An aspartate on a strand, with a methionine, leucines and phenylalanines nearby, marks this site on a bacterial DUF2442 domain-containing protein. The binder is a nanobody. Every structure and effect described here is computed, and none rests on a binding measurement.

Target sequence: MIPKVIEIKPLEGYRLWLRFHDGTSGTVDLSAELWGPMFEPLKDKNLFAQATIDPELETVTWPNGADLAPEFLYQQTVQS

Starting nanobody: EVQLVESGGGLVQAGGSLRLSCVASGITVSKAYLAWYRQPPGNERDWVATIRGDSTNYADSVKGRFTVSRDNAKNTLYLQMNSLEPEDTATYYCWDKRNKIWGQGTLVTVSS

Predicted complex (target, then binder):
């Protein structure tokens, strides 16, 4: 099963609410993921809040080109 | 035409190591959005790891034990598997997200 992100809502505290193709939804805390050249800039809360869904990759992306694997997001959502 | 061919599977004892290869054609591995999945006997395919650009993500069950990497000159994706456990027994597949293409798989059997 390959997860697809179909809805997102950026939240305070570097969190996203996500909904997947199979109806699974939940909130993920991404604060521990904001390191390295691509993700460190997302500590800027204004940039973090601009998360959108990339229709080709079917996952979250940010304007600087950062993205997270939908499988990773799904794993985090199910555990939360 | 995109093609992915996995190799390097085999029988290994628990605690051992193995490196899998996924040789690609029709895409450039350094620019691709690639993942490893595995299918334990009698079960669904489970996500293992994803690599794209300079970013990687790992399933919790393999984090710290498995590492994905690429050799751009050979257009090949690797999965280095260390500290193998019997629960890692599965057919391992590489997956190209953008083209939605699977490889044929390579079998890894971990004996206790």
């Amino acid at each position: 099963m390959i997860p697809k992100v179909i809805e997102i809502k950026p939240l305070e505290g570097y969190r996203l609410w996500l909904r997947f193709h199979d109806g699974t939804s939940g909130t993920v805390d991404l604060s521990a993921e904001l390191w390295g050249p691509m993700f460190e800039p997302l500590k800027d809360k204004n940039l973090f809040a601009q998360a959108t869904i990339d229709p080709e990759l079917e996952t979250v992306t940010w304007p600087n080109g950062a993205d997270l694997a939908p499988e990773f997001l799904y794993q985090q959502t199910v555990q939360s | 035409e995109v093609q992915l061919v996995e190799s390097g599977g085999g029988l290994v004892q628990a605690g051992g190591s193995l490196r899998l290869s996924c040789v690609a054609s029709g895409i450039t591995v350094s620019k691709a959005y690639l993942a490893w999945y595995r299918q334990p006997p009698g079960n669904e395919r489970d996500w293992v790891a994803t690599i794209r650009g300079d970013s990687t993500n790992y399933a919790d069950s393999v984090k710290g034990r498995f590492t994905v990497s690429r050799d751009n000159a050979k257009n090949t994706l690797y999965l280095q598997m260390n500290s193998l456990e019997p629960e890692d027994t599965a057919t391992y597949y590489c997956w190209d997200k953008r083209n939605k293409i699977w490889g044929q798989g390579t079998l890894v059997t971990v004996s206790s």

Numbering runs sequentially along each chain and follows no antibody scheme. At the start, that aspartate, target Asp67, meets binder Tyr33 in CDR1 and Arg52 in CDR2. CDR3 lies against target Glu56, Leu57 and Glu58, while the framework reaches target Ile2 and a helix.

## Variant 1: positions 52, 57 and 98

Arg52Lys, Asn57Thr and Arg98Tyr come together. Binder Arg52 forms a salt bridge with target Asp67 and a hydrogen bond to its backbone. Binder Asn57 rests on target Ala69 and Phe72, and binder Arg98 pairs with target Glu56 and touches Leu57.

Predicted affinity falls sharply. No reliable pose emerges, so contacts cannot show which mutation is responsible.

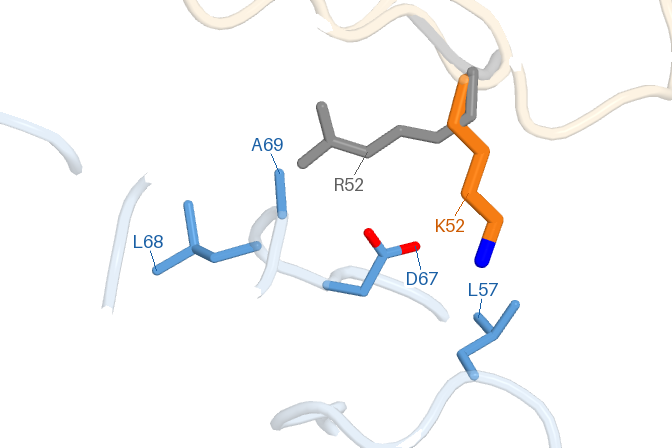
Arg52Lys is laid onto the earlier pose, with the old side chain gray, the new one orange, and target Leu57, Asp67, Leu68 and Ala69 blue. Dashes in these pictures mark polar contacts in a single prediction; the text follows the consensus of the predictions, so the two can differ.

## Variant 2: positions 28, 33 and 57

The starting design next takes Thr28Asp, Tyr33Ile and Asn57Phe. The threonine has no steady contact, the tyrosine lies against target Leu57 and hydrogen-bonds to Asp67, and the asparagine touches target Ala69 and Phe72.

This is a much poorer predicted binder. Its placement is uncertain, and the three effects cannot be separated.

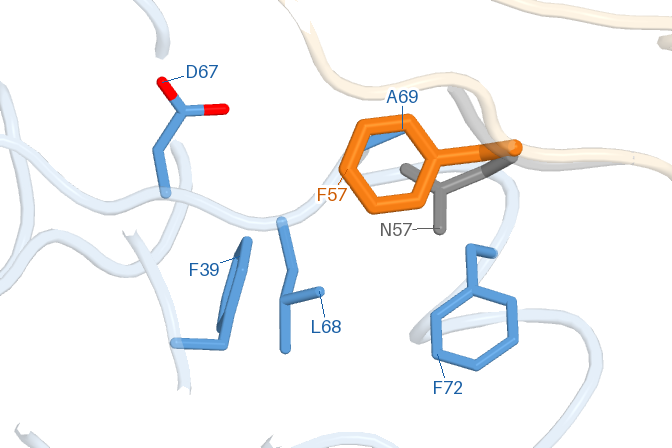
Asn57Phe is overlaid on the earlier pose near target Phe39, Leu68, Ala69 and Phe72.

## Variant 3: positions 57, 59 and 100

Asn57Gly removes the side chain facing target Ala69 and Phe72, Ala59Val enlarges one that grazes target Gln75, and Lys100Arg alters the salt-bridge partner of target Glu58.

Predicted binding is greatly reduced, with no dependable pose to explain why. The starting design remains the running best.

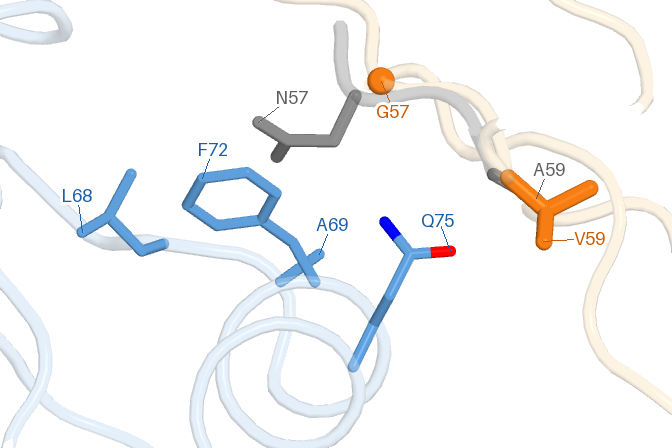
Asn57Gly and Ala59Val appear with target Leu68, Ala69, Phe72 and Gln75.

## Variant 4: position 57

Asn57Phe now stands alone, replacing the small amide against target Ala69 and Phe72.

Predicted affinity rises, and this becomes the running best. The ring keeps both contacts and adds target Leu68. Covering this nonpolar patch probably outweighs the hydrogen bonds to target Asp67 that binder Tyr33 and Arg52 lose. The result also suggests that variant 2 suffers from one or both CDR1 mutations.

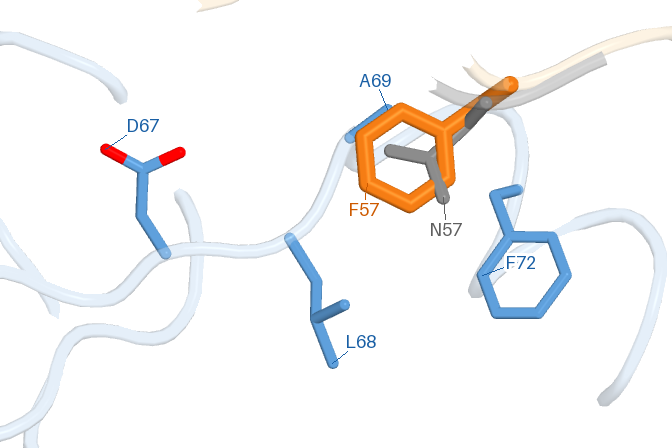
Asn57Phe is shown beside target Asp67, Leu68, Ala69 and Phe72.

## Variant 5: positions 33, 50 and 52

Tyr33Gly, Thr50Ser and Arg52Ile all shorten side chains. In the running best, the tyrosine touches target Leu57 and hydrogen-bonds to the backbone of Leu68 and Ala69. The threonine meets target Ala69, and the arginine pairs with target Asp67.

The combination is predicted to be very harmful. The nanobody adopts another pose, with its Ser50 bonding to the target Pro63 backbone, its Ile52 against target Asp54 and Thr61, and its Gly33 scarcely reaching target Glu56. Removing so much bulk plausibly undermines the original fit.

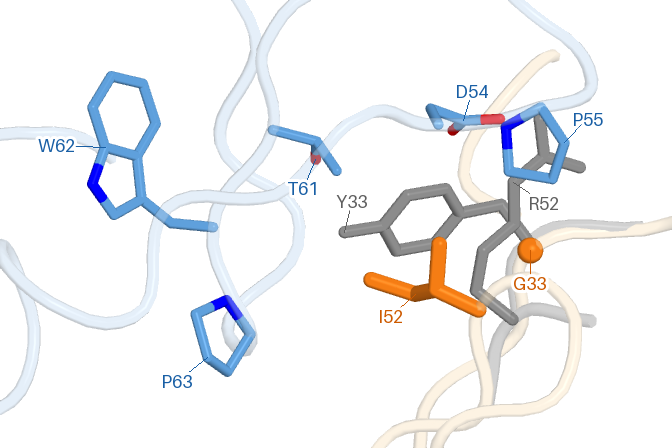
Tyr33Gly and Arg52Ile appear near target Asp54, Thr61 and Pro63, with the old binder laid onto the new pose.

## Variant 6: position 98

Arg98Tyr replaces the CDR3 arginine that lies along target Glu56 and forms a salt bridge with it.

Predicted affinity falls steeply. The tyrosine hydrogen-bonds to target Asp54 and touches Glu56 and Leu57, but the pose shifts. Binder Tyr37 and Trp102 leave target Ile2, and binder Lys100 loses its salt bridge to target Glu58. Accommodating a neutral ring at this acidic edge seems to cost contacts elsewhere, which may also help explain variant 1.

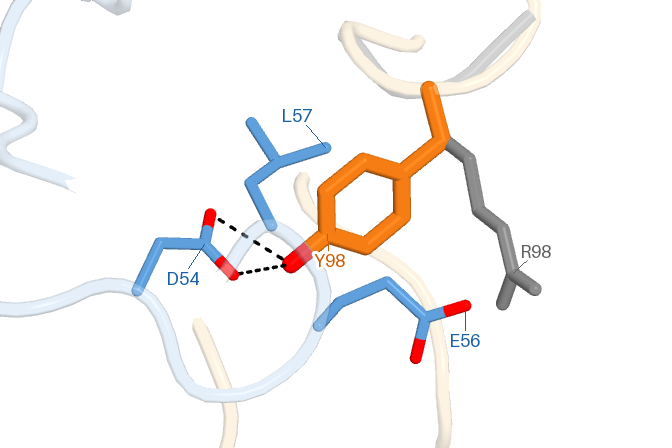
Arg98Tyr is drawn with target Asp54, Glu56 and Leu57, with the old binder laid onto the new pose.

## Variant 7: position 55

Ser55Val changes a CDR2 serine that only brushes target Phe39.

Predicted binding is essentially unchanged, and the mutation is not kept. Valine settles against that ring and binder Tyr33 regains its hydrogen bond to target Asp67, but these gains appear too small to matter.

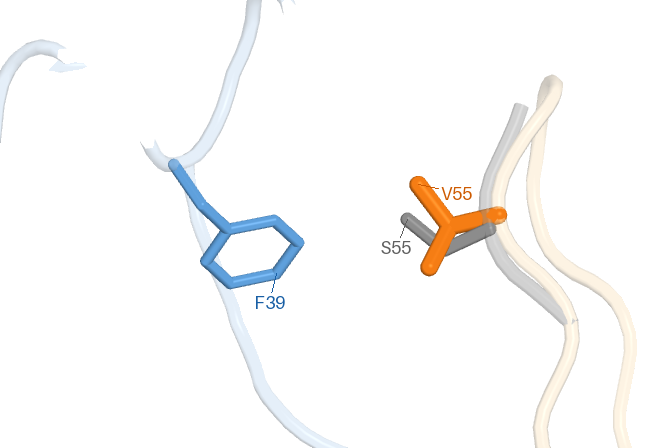
Ser55Val is shown next to target Phe39.

## Variant 8: position 55

Ser55Lys gives the same position, at the fringe of target Phe39, a long, positively charged side chain.

The result is a better predicted binder and the new running best. The lysine lies across target Trp35 and Phe39, forms a salt bridge with target Glu33 and hydrogen-bonds to its backbone. Binder Tyr33 also gains contact with target Ala69. Lysine probably suits this spot because its hydrocarbon stem covers the rings while its tip reaches the acid.

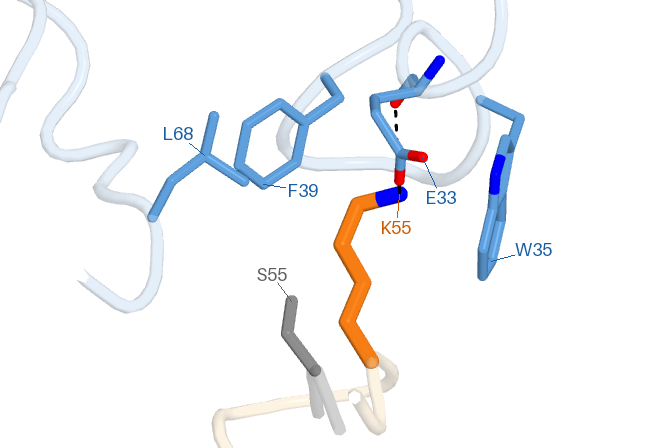
Ser55Lys appears with target Glu33, Trp35, Phe39 and Leu68.

## Variant 9: position 55

Lys55Asp reverses the charge of the residue spanning target Glu33, Trp35 and Phe39.

Predicted binding is strongly reduced, so lysine stays. Aspartate retains only target Phe39, and binder Tyr33 trades its contacts with target Leu68 and Ala69 for a hydrogen bond to Asp67. Shorter reach and repulsion from target Glu33 are the likely causes.

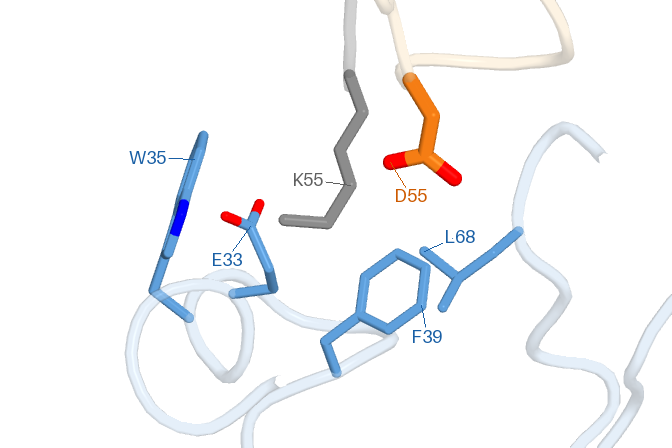
Lys55Asp is drawn with target Glu33, Trp35, Phe39 and Leu68.

## Variant 10: positions 52, 57 and 97

This variant combines Arg52His, Phe57Leu and Lys97Val. The arginine pairs with target Asp67, and the phenylalanine covers target Leu68, Ala69 and Phe72. The CDR3 lysine rests on target Leu57 and Pro70 and bonds to the Leu57 backbone.

Together they are predicted to be very harmful. No pose is trustworthy, so the cause remains open.

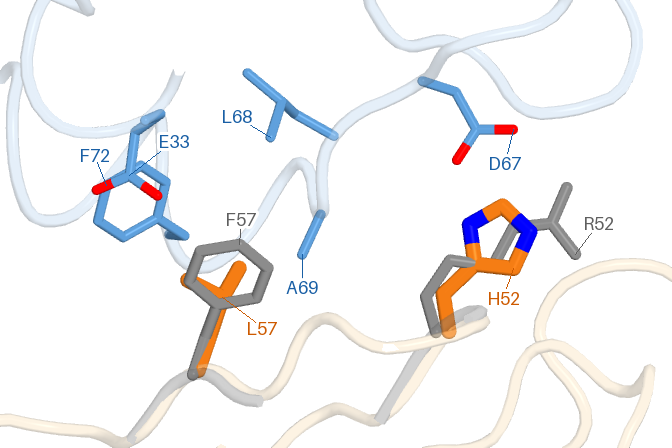
Phe57Leu and Arg52His are overlaid on the earlier pose near target Asp67, Leu68, Ala69 and Phe72.

## Variant 11: positions 33, 54 and 55

Tyr33Phe removes the hydroxyl from a residue that touches target Leu57 and bonds to the backbone of Leu68 and Ala69. Asp54Leu changes one that skims target Trp35 and Pro37, and Lys55Ile replaces the partner of target Glu33.

Predicted affinity falls. Binder Phe33 contacts target Leu57, Asp67, Ala69 and Pro70, binder Leu54 grazes target Pro37, and binder Ile55 keeps target Trp35 and Phe39. The lost polar contacts probably outweigh this packing and a new hydrogen bond from binder Thr50 to target Glu71.

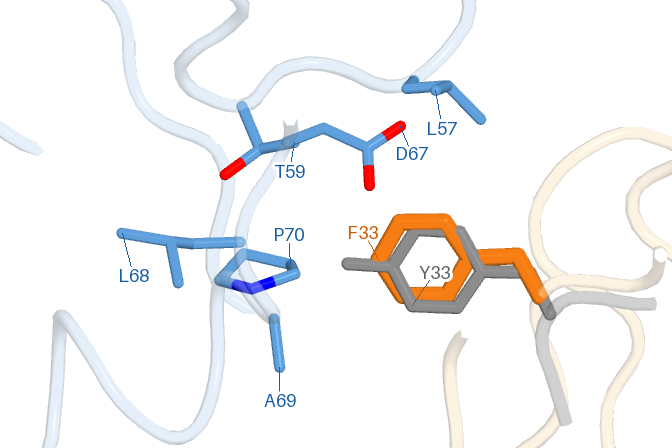
Tyr33Phe is shown among target Leu57, Asp67, Leu68, Ala69 and Pro70.

## Variant 12: positions 57, 97 and 98

Phe57Trp enlarges the ring on target Leu68, Ala69 and Phe72. Lys97Tyr replaces the lysine on target Leu57 and Pro70, and Arg98Asn the arginine paired with target Glu56.

The variant is a far poorer predicted binder and cannot be placed reliably. Losing positive charge beside an acidic stretch may contribute, as may crowding by the larger rings.

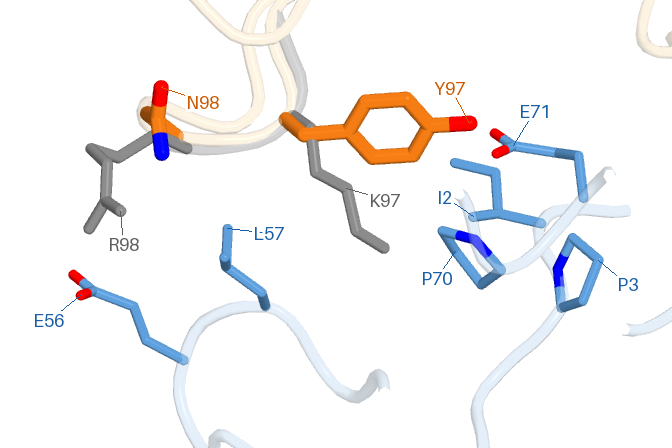
Lys97Tyr and Arg98Asn are laid onto the earlier pose near target Ile2, Glu56, Leu57 and Pro70.

## Variant 13: positions 33, 53 and 57

The mutations are Tyr33Trp, Gly53His and Phe57Tyr. The old tyrosine contacts target Leu57, Leu68 and Ala69, the CDR2 glycine has no steady partner, and the phenylalanine covers target Leu68, Ala69 and Phe72.

Predicted binding is improved, and all three enter the running best. Binder Trp33 spreads over target Leu57, Thr59 and Asp67 through Pro70. Binder His53 meets target Met38 and Phe39 and hydrogen-bonds to target Asp67 and the Gly65 backbone. Binder Tyr57 keeps only target Phe72, and binder Arg98 loses its salt bridge. The added contacts at 33 and 53 plausibly drive the gain, though no mutation is tested alone.

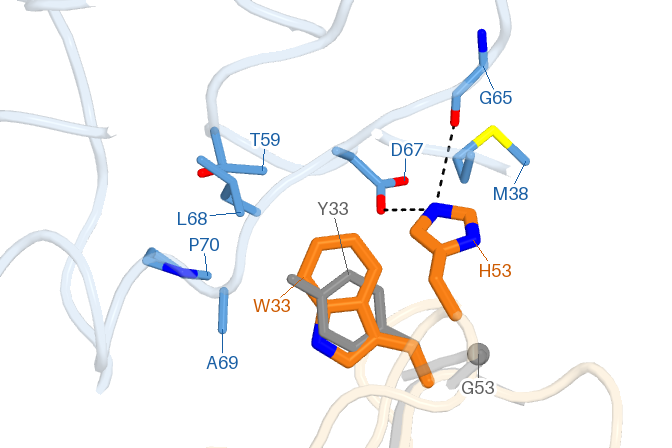
Tyr33Trp and Gly53His appear with target Met38, Thr59, Gly65, Asp67 and Pro70.

## Variant 14: position 52

Arg52Pro removes the side chain that forms a salt bridge with target Asp67.

The mutation is predicted to be harmless, but brings no clear gain and is not kept. Proline only grazes target Asp67 and Ala69. Binder Thr50 gains a hydrogen bond to target Glu71, and binder Tyr57 reaches target Leu68 and Ala69, while binder His53 and Lys97 lose target Met38 and Pro70, respectively. The salt bridge appears dispensable here, perhaps because the histidine also engages the aspartate.

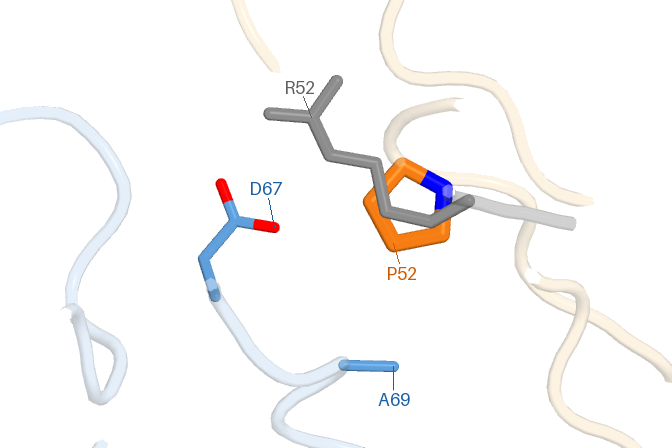
Arg52Pro is shown beside target Asp67 and Ala69.

## Variant 15: positions 55, 97 and 100

Lys55Met, Lys97Val and Lys100Tyr each remove a positive charge. The first lysine pairs with target Glu33, the second holds target Leu57 and Pro70, and the third now hardly reaches target Glu56 and Glu58.

Predicted affinity falls a long way. Methionine keeps target Trp35 and Phe39 without bonding to Glu33, valine has no steady contact, and tyrosine brushes target Glu56. Binder Trp33 also loses target Thr59, Ala69 and Pro70. The losses at binder positions 55 and 97 are the likeliest explanation.

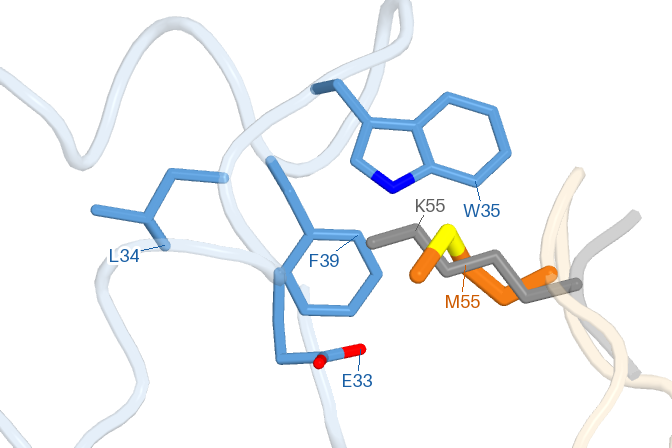
Lys55Met is drawn with target Glu33, Leu34, Trp35 and Phe39.

## Variant 16: position 58

Tyr58Trp alters a CDR2 residue whose backbone hydrogen-bonds to target Gln75.

Predicted affinity holds roughly level, and tyrosine stays. The bond persists, as expected when the side chain takes no part in it. Binder Tyr57 gains target Leu68, while binder Trp33 loses target Pro70.

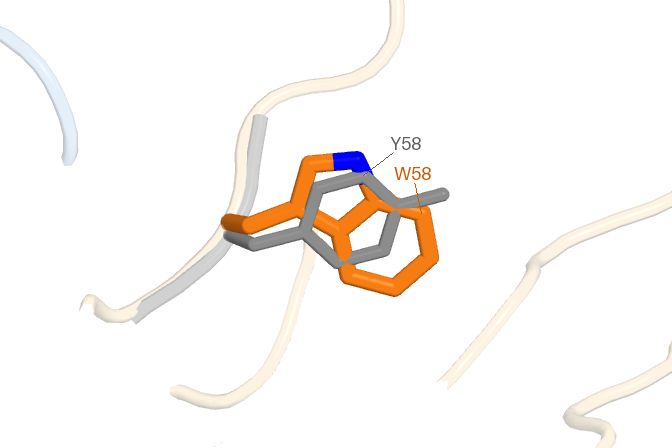
Tyr58Trp is shown with no target residue close enough to draw.

## Variant 17: position 100

Lys100Asn replaces the lysine in marginal contact with target Glu56 and Glu58.

Predicted binding is about unchanged, and the running best stands. Asparagine makes no steady contact, while binder His53 adds a hydrogen bond to the target Asp67 backbone. This lysine's charge seems to matter little by now.

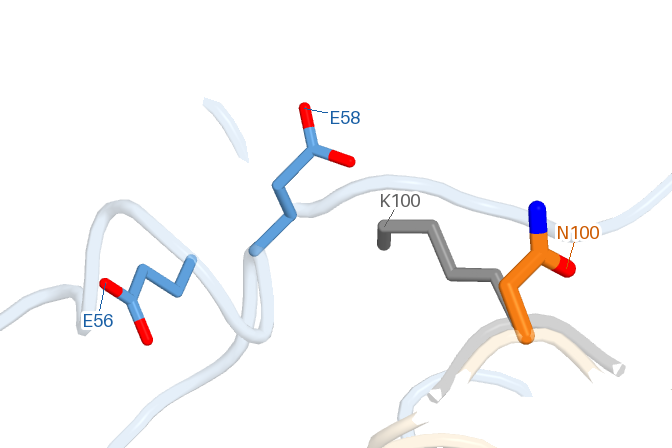
Lys100Asn appears with target Glu56 and Glu58.

## The resulting design

The overall best is variant 13, a far better predicted binder than the start, with a confidently modelled interface. It carries Tyr33Trp, Gly53His, Ser55Lys and Asn57Tyr.

Final nanobody: EVQLVESGGGLVQAGGSLRLSCVASGITVSKAWLAWYRQPPGNERDWVATIRHDKTYYADSVKGRFTVSRDNAKNTLYLQMNSLEPEDTATYYCWDKRNKIWGQGTLVTVSS

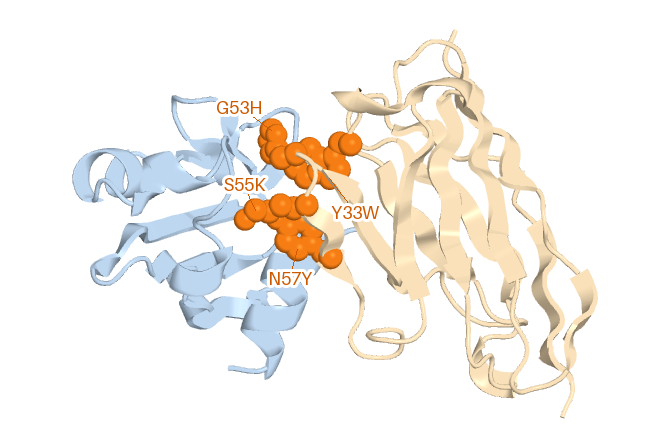
The whole final complex shows the target in pale blue and the binder in pale orange, with side chains that differ from the start as orange spheres.

## What this target wants

The predictions favor a large aromatic at binder position 33, over target Leu57 and Asp67 through Pro70, together with histidine at binder 53 to combine packing and hydrogen bonding. They favor phenylalanine or tyrosine at binder 57 against target Phe72, though only phenylalanine is tested alone. At binder 55 they favor lysine, which crosses target Trp35 and Phe39 to reach Glu33.

Binder Lys97 and Arg98 look worth keeping, although the lysine is only ever changed alongside other residues. Binder Tyr37, Trp47, Asp60, Trp95 and Trp102 cover target Ile2 and the helix from Glu71 to Gln79, and remain untested. Binder positions 52, 58 and 100 each tolerate the one substitution tried alone in the best design.

The predictions disfavor an acid at binder 55, tyrosine at 98, and combinations that shrink the ring at 33 or strip several positive charges from the face meeting this acidic target.